Scientist: The target is sporulation protein YqfC from Carboxydocella: MSWKNWRQNLNQILDLPRDVTLNLPKIIVSGQVQAILENHRGVVEYSPERVRFQLEKGQLLLKGKDLVLRGILPEEAVVEGWITGIEFLE

The starting binder is a nanobody: QVQLQESGGGLVQAGGSLRLSCAVSGITVSDAVMYWYRQAPGKQRELVAIIFSNGNTYYADSAKGRFTISRDNTKNTVYLQMDNLKPEDTAVYYCNARKGSDNYWGQGTQVTVSS

The predicted pose of the binder on its target:
């Protein structure tokens, strides 16, 4: 998918049935000290500087300092520390 | 097809030890990220330990210093050694395997720690 088509891609997501859209990954970041990731598919890398999550499609990378995984449920994780970057990866 | 079978649970006195096993078929444990979770009655399922495909490990705070995750690639089996058990460790313990976006669960094994 290209960047130029992002609005069309959003409309495709918004047209999906509700049970499909409820499984989309969601990240909630409070300041630079806490991130809550919902609907992940597991942790694939952890260090105090990098936490990487599998998603249904692609991955999500949290970069920072003194990162700790807290409150990890099977599909929900809380990461605390000093967050310096958030990247969606292919 | 992928199957995960936990064993080794049971009743143990506080301060005691148990070793849980998760026998895996259908995938190679060293190609997956392997997890132990636990669930006490009325509570959400919570992480205990992770062993990543490269062999690195991660432990929840409740498990650090008392529990050890390991694997035996020749038996395609993951273990959870639980030492200095406490009544609050009472739960059903589940093995979980994730490879890519695929997600497989075992049926669970009961651990009961009496005071």
């Amino acid at each position: 998918m290209s960047w130029k088509n992002w609005r069309q891609n959003l409309n495709q997501i918004l047209d999906l049935p509700r049970d499909v859209t409820l499984n989309l990954p969601k990240i909630i970041v409070s300041g630079q000290v806490q991130a809550i990731l919902e609907n992940h598919r597991g942790v694939v890398e952890y260090s105090p500087e990098r936490v990487r999550f599998q998603l249904e499609k692609g991955q999500l990378l949290l970069k920072g300092k003194d990162l700790v995984l807290r409150g990890i449920l099977p599909e929900e994780a809380v990461v605390e520390g000093w967050i310096t970057g958030i990247e969606f990866l292919e | 097809q992928v199957q995960l079978q936990e064993s080794g649970g049971g009743l143990v006195q506080a301060g005691g030890s148990l070793r849980l096993s998760c026998a895996v078929s259908g995938i190679t444990v060293s190609d997956a990220v392997m997890y132990w979770y636990r669930q006490a009655p009325g509570k959400q399922r919570e992480l205990v330990a992770i062993i990543f495909s490269n062999g690195n490990t991660y432990y929840a705070d409740s498990a650090k210093g008392r529990f050890t995750i390991s694997r035996d690639n020749t038996k395609n089996t993951v273990y959870l050694q639980m030492d200095n058990l406490k009544p609050e460790d009472t739960a059903v313990y589940y093995c979980n395997a994730r490879k890519g976006s695929d997600n497989y669960w075992g049926q669970g094994t009961q651990v009961t720690v009496s005071s």

How does it sit?

Colleague: Numbering sequentially along each chain, its CDRs meet the target's strand from R41 to Y46. Binder F52 lies across V43 to Y46, Y35 hydrogen-bonds to the V43 backbone, and Y58 and R98 flank them. The framework covers a second stretch: binder L47 pairs backbones with target I72, D61 forms a salt bridge with R70, Q44 touches L73, and Y37, R45 and W105 surround P74. All structures and outcomes here are computed predictions, not laboratory measurements.

Scientist: Suppose we introduce F52L, replacing the CDR2 ring that rests on target V43, V44, E45 and Y46. What happens to binding?

Colleague: It would probably weaken sharply. No reliable pose emerges. Leucine is still hydrophobic, but presumably cannot cover that strand as a broad, flat ring does.

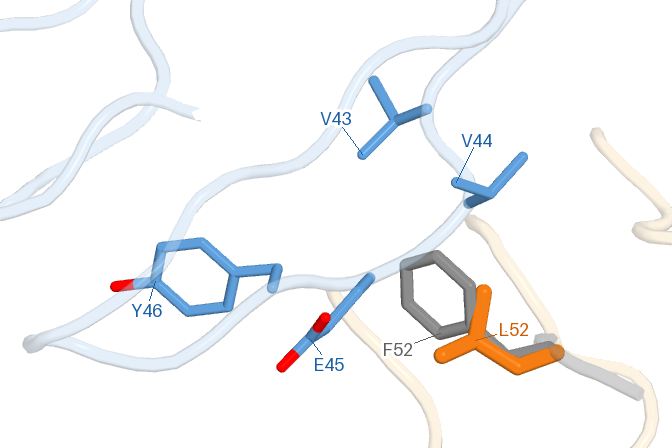
F52L overlaid on the earlier pose beside target V43 to Y46, with the old side chain gray, the new one orange and target residues blue. Here and below, any dashes link polar atoms that lie close in one sampled model; the text counts only contacts that most of the models share.

Scientist: Binder Y58 packs against target Y46 and L69 and hydrogen-bonds to the L69 backbone. Does Y58W compromise recognition?

Colleague: Yes, severely, by this prediction, and the binder's placement becomes uncertain. Tryptophan's double ring may be too bulky for this spot.

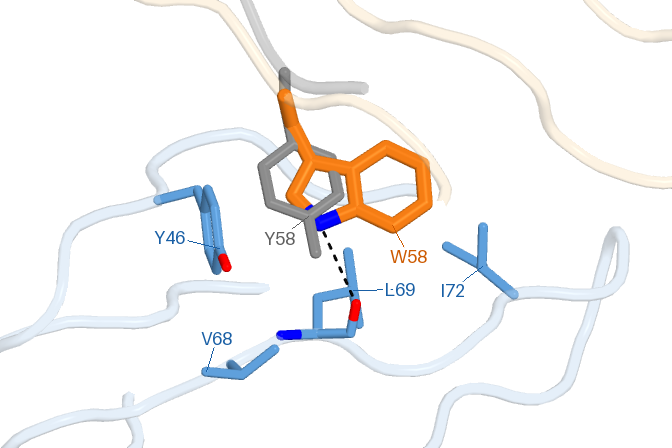
Y58W with target Y46, V68, L69 and I72.

Scientist: Next come two CDR3 swaps, R98E and G100I. R98 lies against target R41 and G42 and hydrogen-bonds to the backbones of R41 and P74, while G100 grazes R41 and Q54. What happens?

Colleague: Predicted binding drops steeply, with no dependable pose. Glutamate cannot donate arginine's hydrogen bonds, and isoleucine may crowd the loop, but either swap could be responsible.

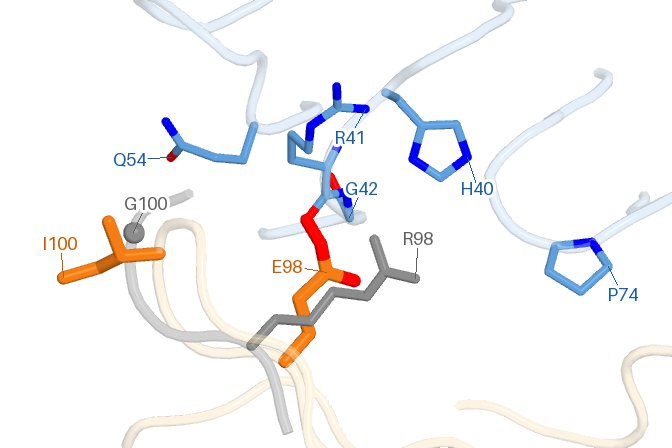
R98E and G100I near target R41, G42, Q54 and P74.

Scientist: Should I worry about R98H alone, given arginine's bonds to the target's R41 and P74 backbones?

Colleague: Yes, binding is predicted to be much worse, and the complex is again unresolved. A short, rigid histidine may be unable to follow arginine's path along the target.

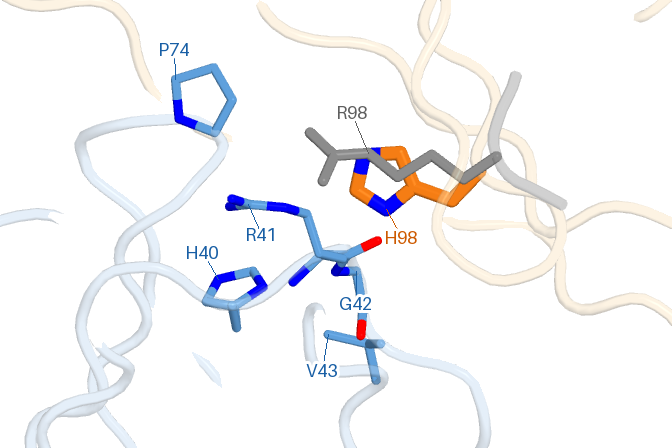
R98H near target H40, R41, G42, V43 and P74.

Scientist: What's your best estimate for R98M, replacing that same arginine against target R41 and G42? Does it strengthen, weaken or preserve binding?

Colleague: Strengthens, by this estimate, making this the best design so far. M98 gives up both hydrogen bonds but packs against target R41, G42, V44 and Q54, and binder N103 gains a bond to the R41 backbone. The position seems to suit a long, flexible chain with a nonpolar stretch. Shedding a positive charge near target R41 may also help.

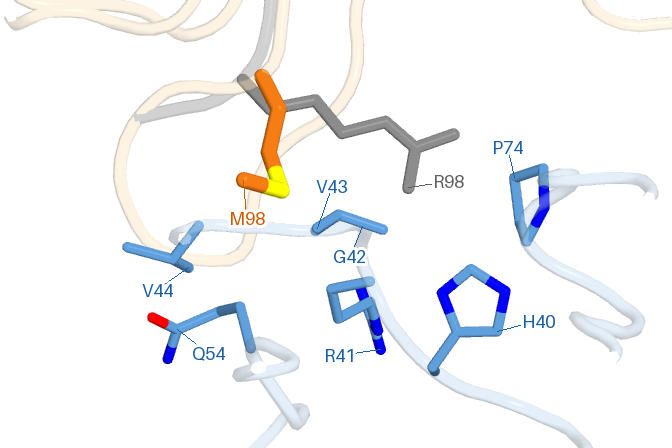
R98M with target R41, G42, V44, Q54 and P74.

Scientist: Keeping M98, suppose we add Y58E, replacing the tyrosine against target Y46 and L69. What then?

Colleague: Binding would likely be far weaker, and no trustworthy pose appears. A charged carboxylate is probably a poor substitute for a ring on that hydrophobic patch.

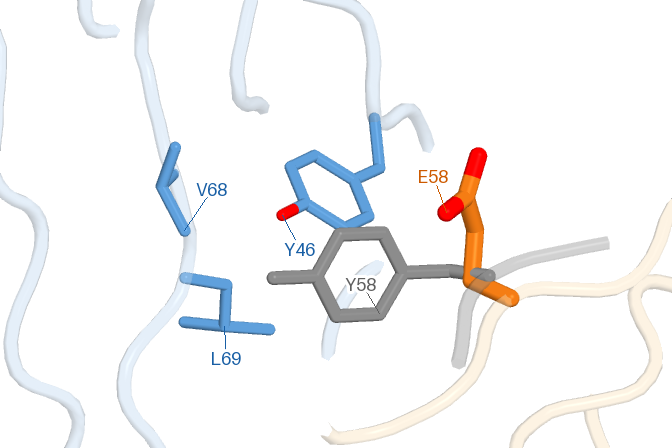
Y58E with target Y46, V68 and L69.

Scientist: Binder Y35 and Y58 hydrogen-bond to the backbones of target V43 and L69, respectively. Do Y35M and Y58N together compromise recognition?

Colleague: Yes, predicted recognition suffers badly, leaving no clear placement. Methionine lacks the hydroxyl and asparagine lacks the ring's packing surface, though this step cannot separate their effects.

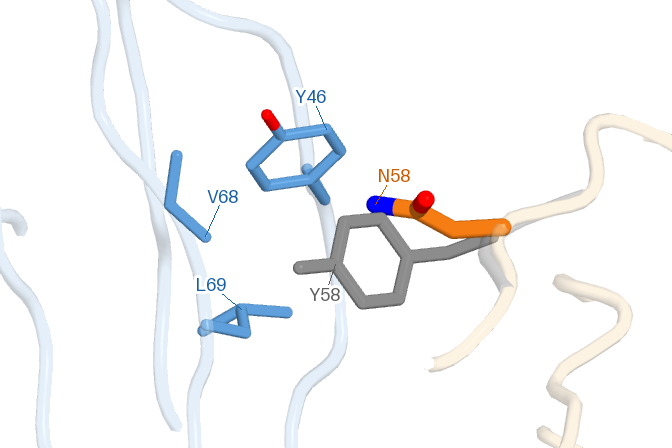
Y58N overlaid on the earlier pose beside target Y46, V68 and L69.

Scientist: Now S101D. This CDR3 serine bonds to target R41 through its backbone and rests against E56. What happens to binding?

Colleague: It falls a long way in the prediction, without a settled pose. Aspartate would put a negative charge beside target E56, so repulsion is a plausible cause.

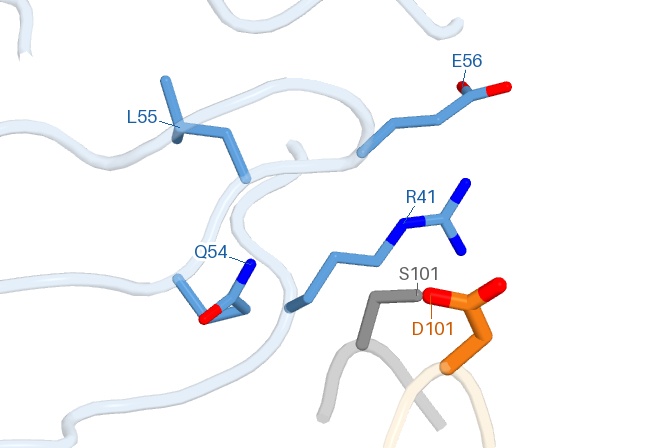
S101D with target R41, Q54, L55 and E56.

Scientist: Binder V33, in CDR1, only brushes target V43 and V44. Should I be concerned about V33L?

Colleague: Yes, binding is predicted to worsen greatly, and the pose becomes unreliable. Such light contact hardly explains that. Perhaps there is little room for a longer side chain.

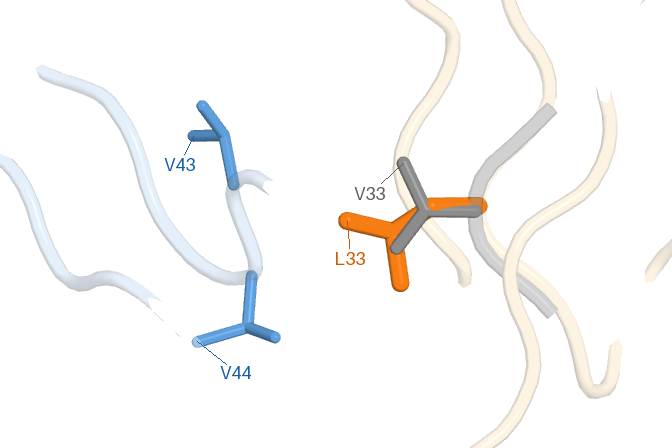
V33L beside target V43 and V44.

Scientist: What's your estimate for F52N with S101W? They replace the ring across target V43 to Y46 and the serine beside R41 and E56.

Colleague: They weaken binding heavily, by this estimate, and yield no credible pose. Losing the ring at 52 could be enough, as F52L suggests, so we learn little about tryptophan at 101.

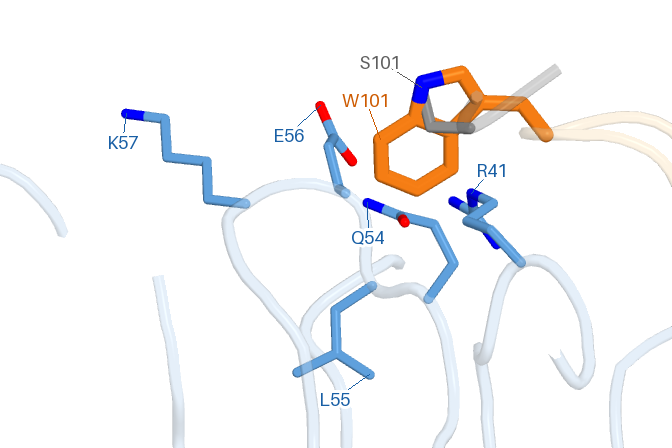
S101W near target R41, Q54, E56 and K57.

Scientist: Suppose we introduce S53E and Y58F. Binder S53 has no lasting target contact, while Y58 has its packing on Y46 and L69 and its backbone bond. What would happen?

Colleague: Binding would likely improve, so both swaps join M98 in the best design so far. F58 loses the hydrogen bond but packs against target Y46, L69 and I72, while E53 makes no steady contact. A six-membered ring seems to matter more than the hydroxyl on this hydrophobic patch. Still, neither swap can take the credit alone.

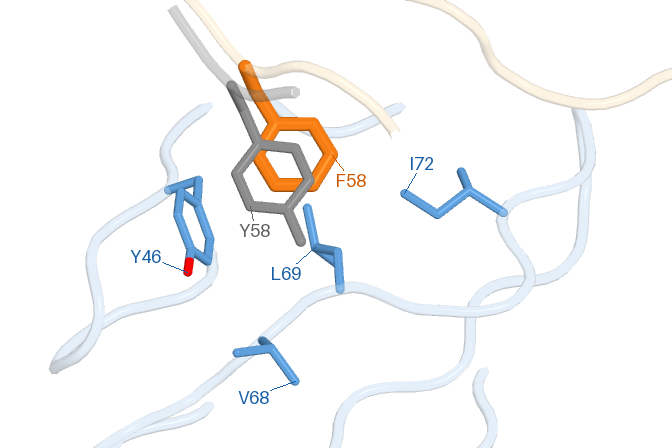
Y58F with target Y46, V68, L69 and I72.

Scientist: From there, do Y35F and F58G compromise recognition? Y35 bonds to the target's V43 backbone, and F58 has the packing you just described.

Colleague: Yes, the predicted loss is large, with no convincing pose. One swap removes a hydroxyl and the other a whole side chain. Stripping the ring from 58 could suffice, but the two are entangled.

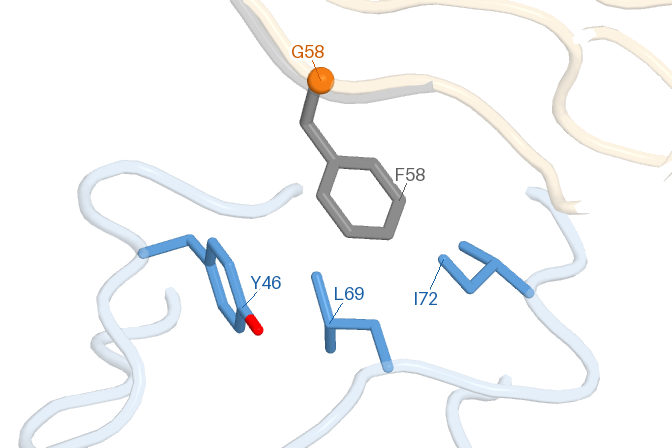
F58G overlaid on the earlier pose beside target Y46, L69 and I72.

Scientist: Next is G100A, at the glycine that now just skims target Q54. What happens to binding?

Colleague: Predicted binding increases, and A100 is carried into the best design so far. The alanine has no steady target contact. Binder V33 now packs against target V44, while M98 loses its packing on R41 and G42. Those shifts don't clearly explain the gain. Alanine allows fewer backbone conformations than glycine, so it may steady CDR3.

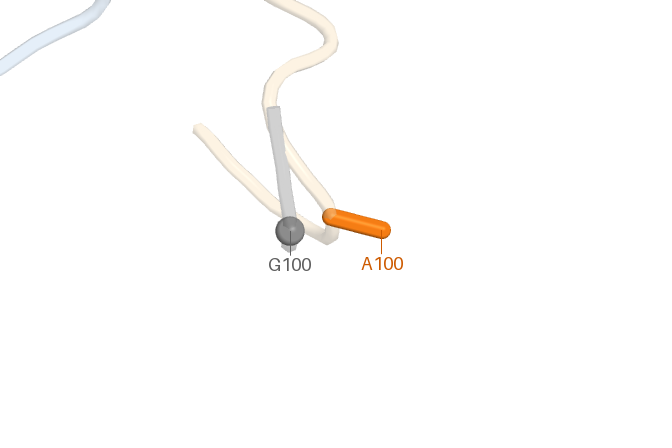
G100A, with no target residue near enough to be drawn.

Scientist: Should I worry about Y35T with F58Y? Y35 still bonds to the target's V43 backbone, and F58 rests on Y46 and L69.

Colleague: Yes, binding is predicted to worsen, though less drastically than in the other losses. Y58 regains its bond to the L69 backbone, but T35 makes no steady contact, probably being too short. Binder L47 loses its backbone pairing and packing with target I72, touching L69 and G71 instead. Binder V33 leaves V44, and M98 returns to G42. Since earlier designs tolerate Y58, I suspect T35, without being able to isolate it.

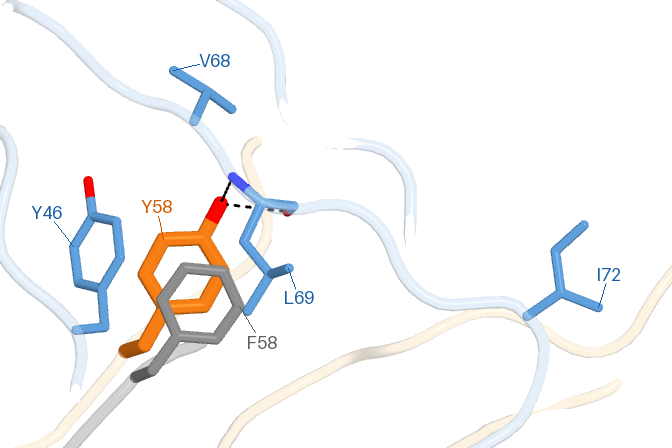
F58Y with target Y46, V68, L69 and I72.

Scientist: What's your best estimate for V33I with F52L? V33 packs against target V44, and F52 still spans V43 to Y46.

Colleague: They weaken binding substantially, by this estimate. I33 keeps the V44 contact, but L52 only grazes V44. Farther away, binder L47 loses its backbone bond to target I72, F58 leaves L69, and the salt bridge from D61 to R70 breaks. Given the earlier F52L result, the missing ring is the likelier cause, and it may help seat the whole interface.

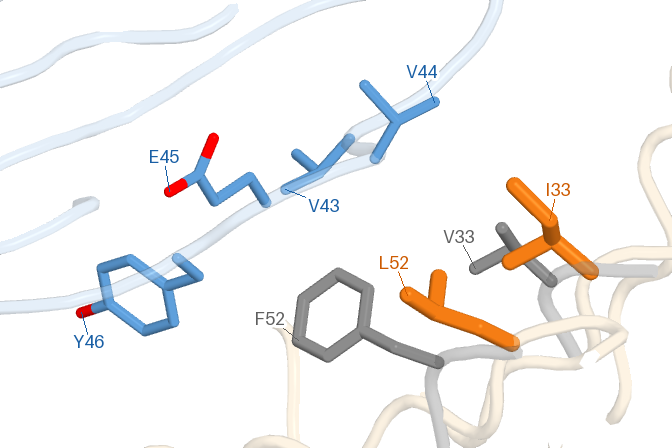
F52L and V33I with target V43, V44, E45 and Y46.

Scientist: Suppose we introduce Y35F and N103Q. Binder Y35 and N103 hydrogen-bond to the backbones of target V43 and R41, respectively. What would happen?

Colleague: Binding would probably weaken greatly, and no firm pose is found. Phenylalanine cannot make tyrosine's bond, and glutamine's extra length may misplace the amide. Either or both could matter.

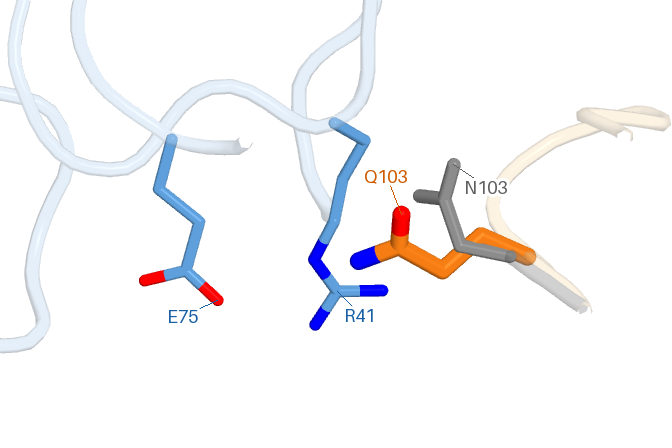
N103Q overlaid on the earlier pose near target R41 and E75.

Scientist: Which design comes out best overall?

Colleague: The one carrying S53E, Y58F, R98M and G100A. It has a confidently modelled interface and is predicted to bind far better than the start. Its sequence is: QVQLQESGGGLVQAGGSLRLSCAVSGITVSDAVMYWYRQAPGKQRELVAIIFENGNTFYADSAKGRFTISRDNTKNTVYLQMDNLKPEDTAVYYCNAMKASDNYWGQGTQVTVSS

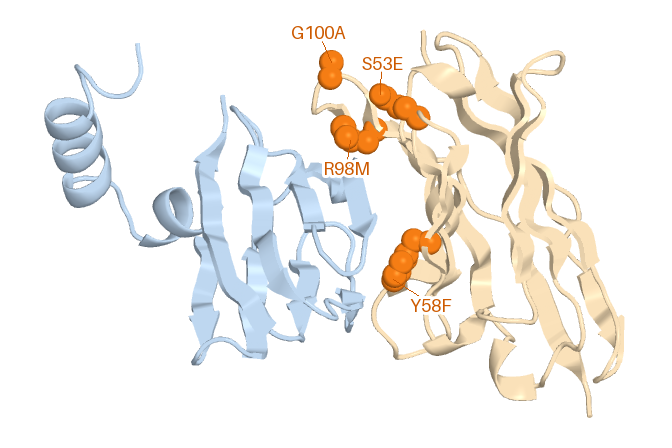
The final complex, with the target pale blue, the binder pale orange and the side chains that differ from the start as orange spheres.

Scientist: So what does this target want from a binder?

Colleague: The predictions favor phenylalanine at binder position 52, across target V43 to Y46, and a six-membered aromatic ring at 58, against Y46 and L69. The best design has phenylalanine there, alongside E53, whose contribution is unknown. They favor flexible, uncharged methionine at 98, which ends up against target Q54, valine at 33 against V44, and alanine over glycine at 100.

They also favor keeping the hydrogen bonds from binder Y35 to the target's V43 backbone and from S101 and N103 to R41, although Y35 and N103 only ever change alongside other swaps. The framework contacts, including binder L47 with target I72, D61 with R70 and the cluster around P74, persist in the best design but are never tested directly.

The swaps to avoid, on these predictions, are those that remove the ring at 52 or 58, enlarge it to tryptophan at 58, put histidine at 98 or leucine at 33, or place a negative charge at 101, next to target E56.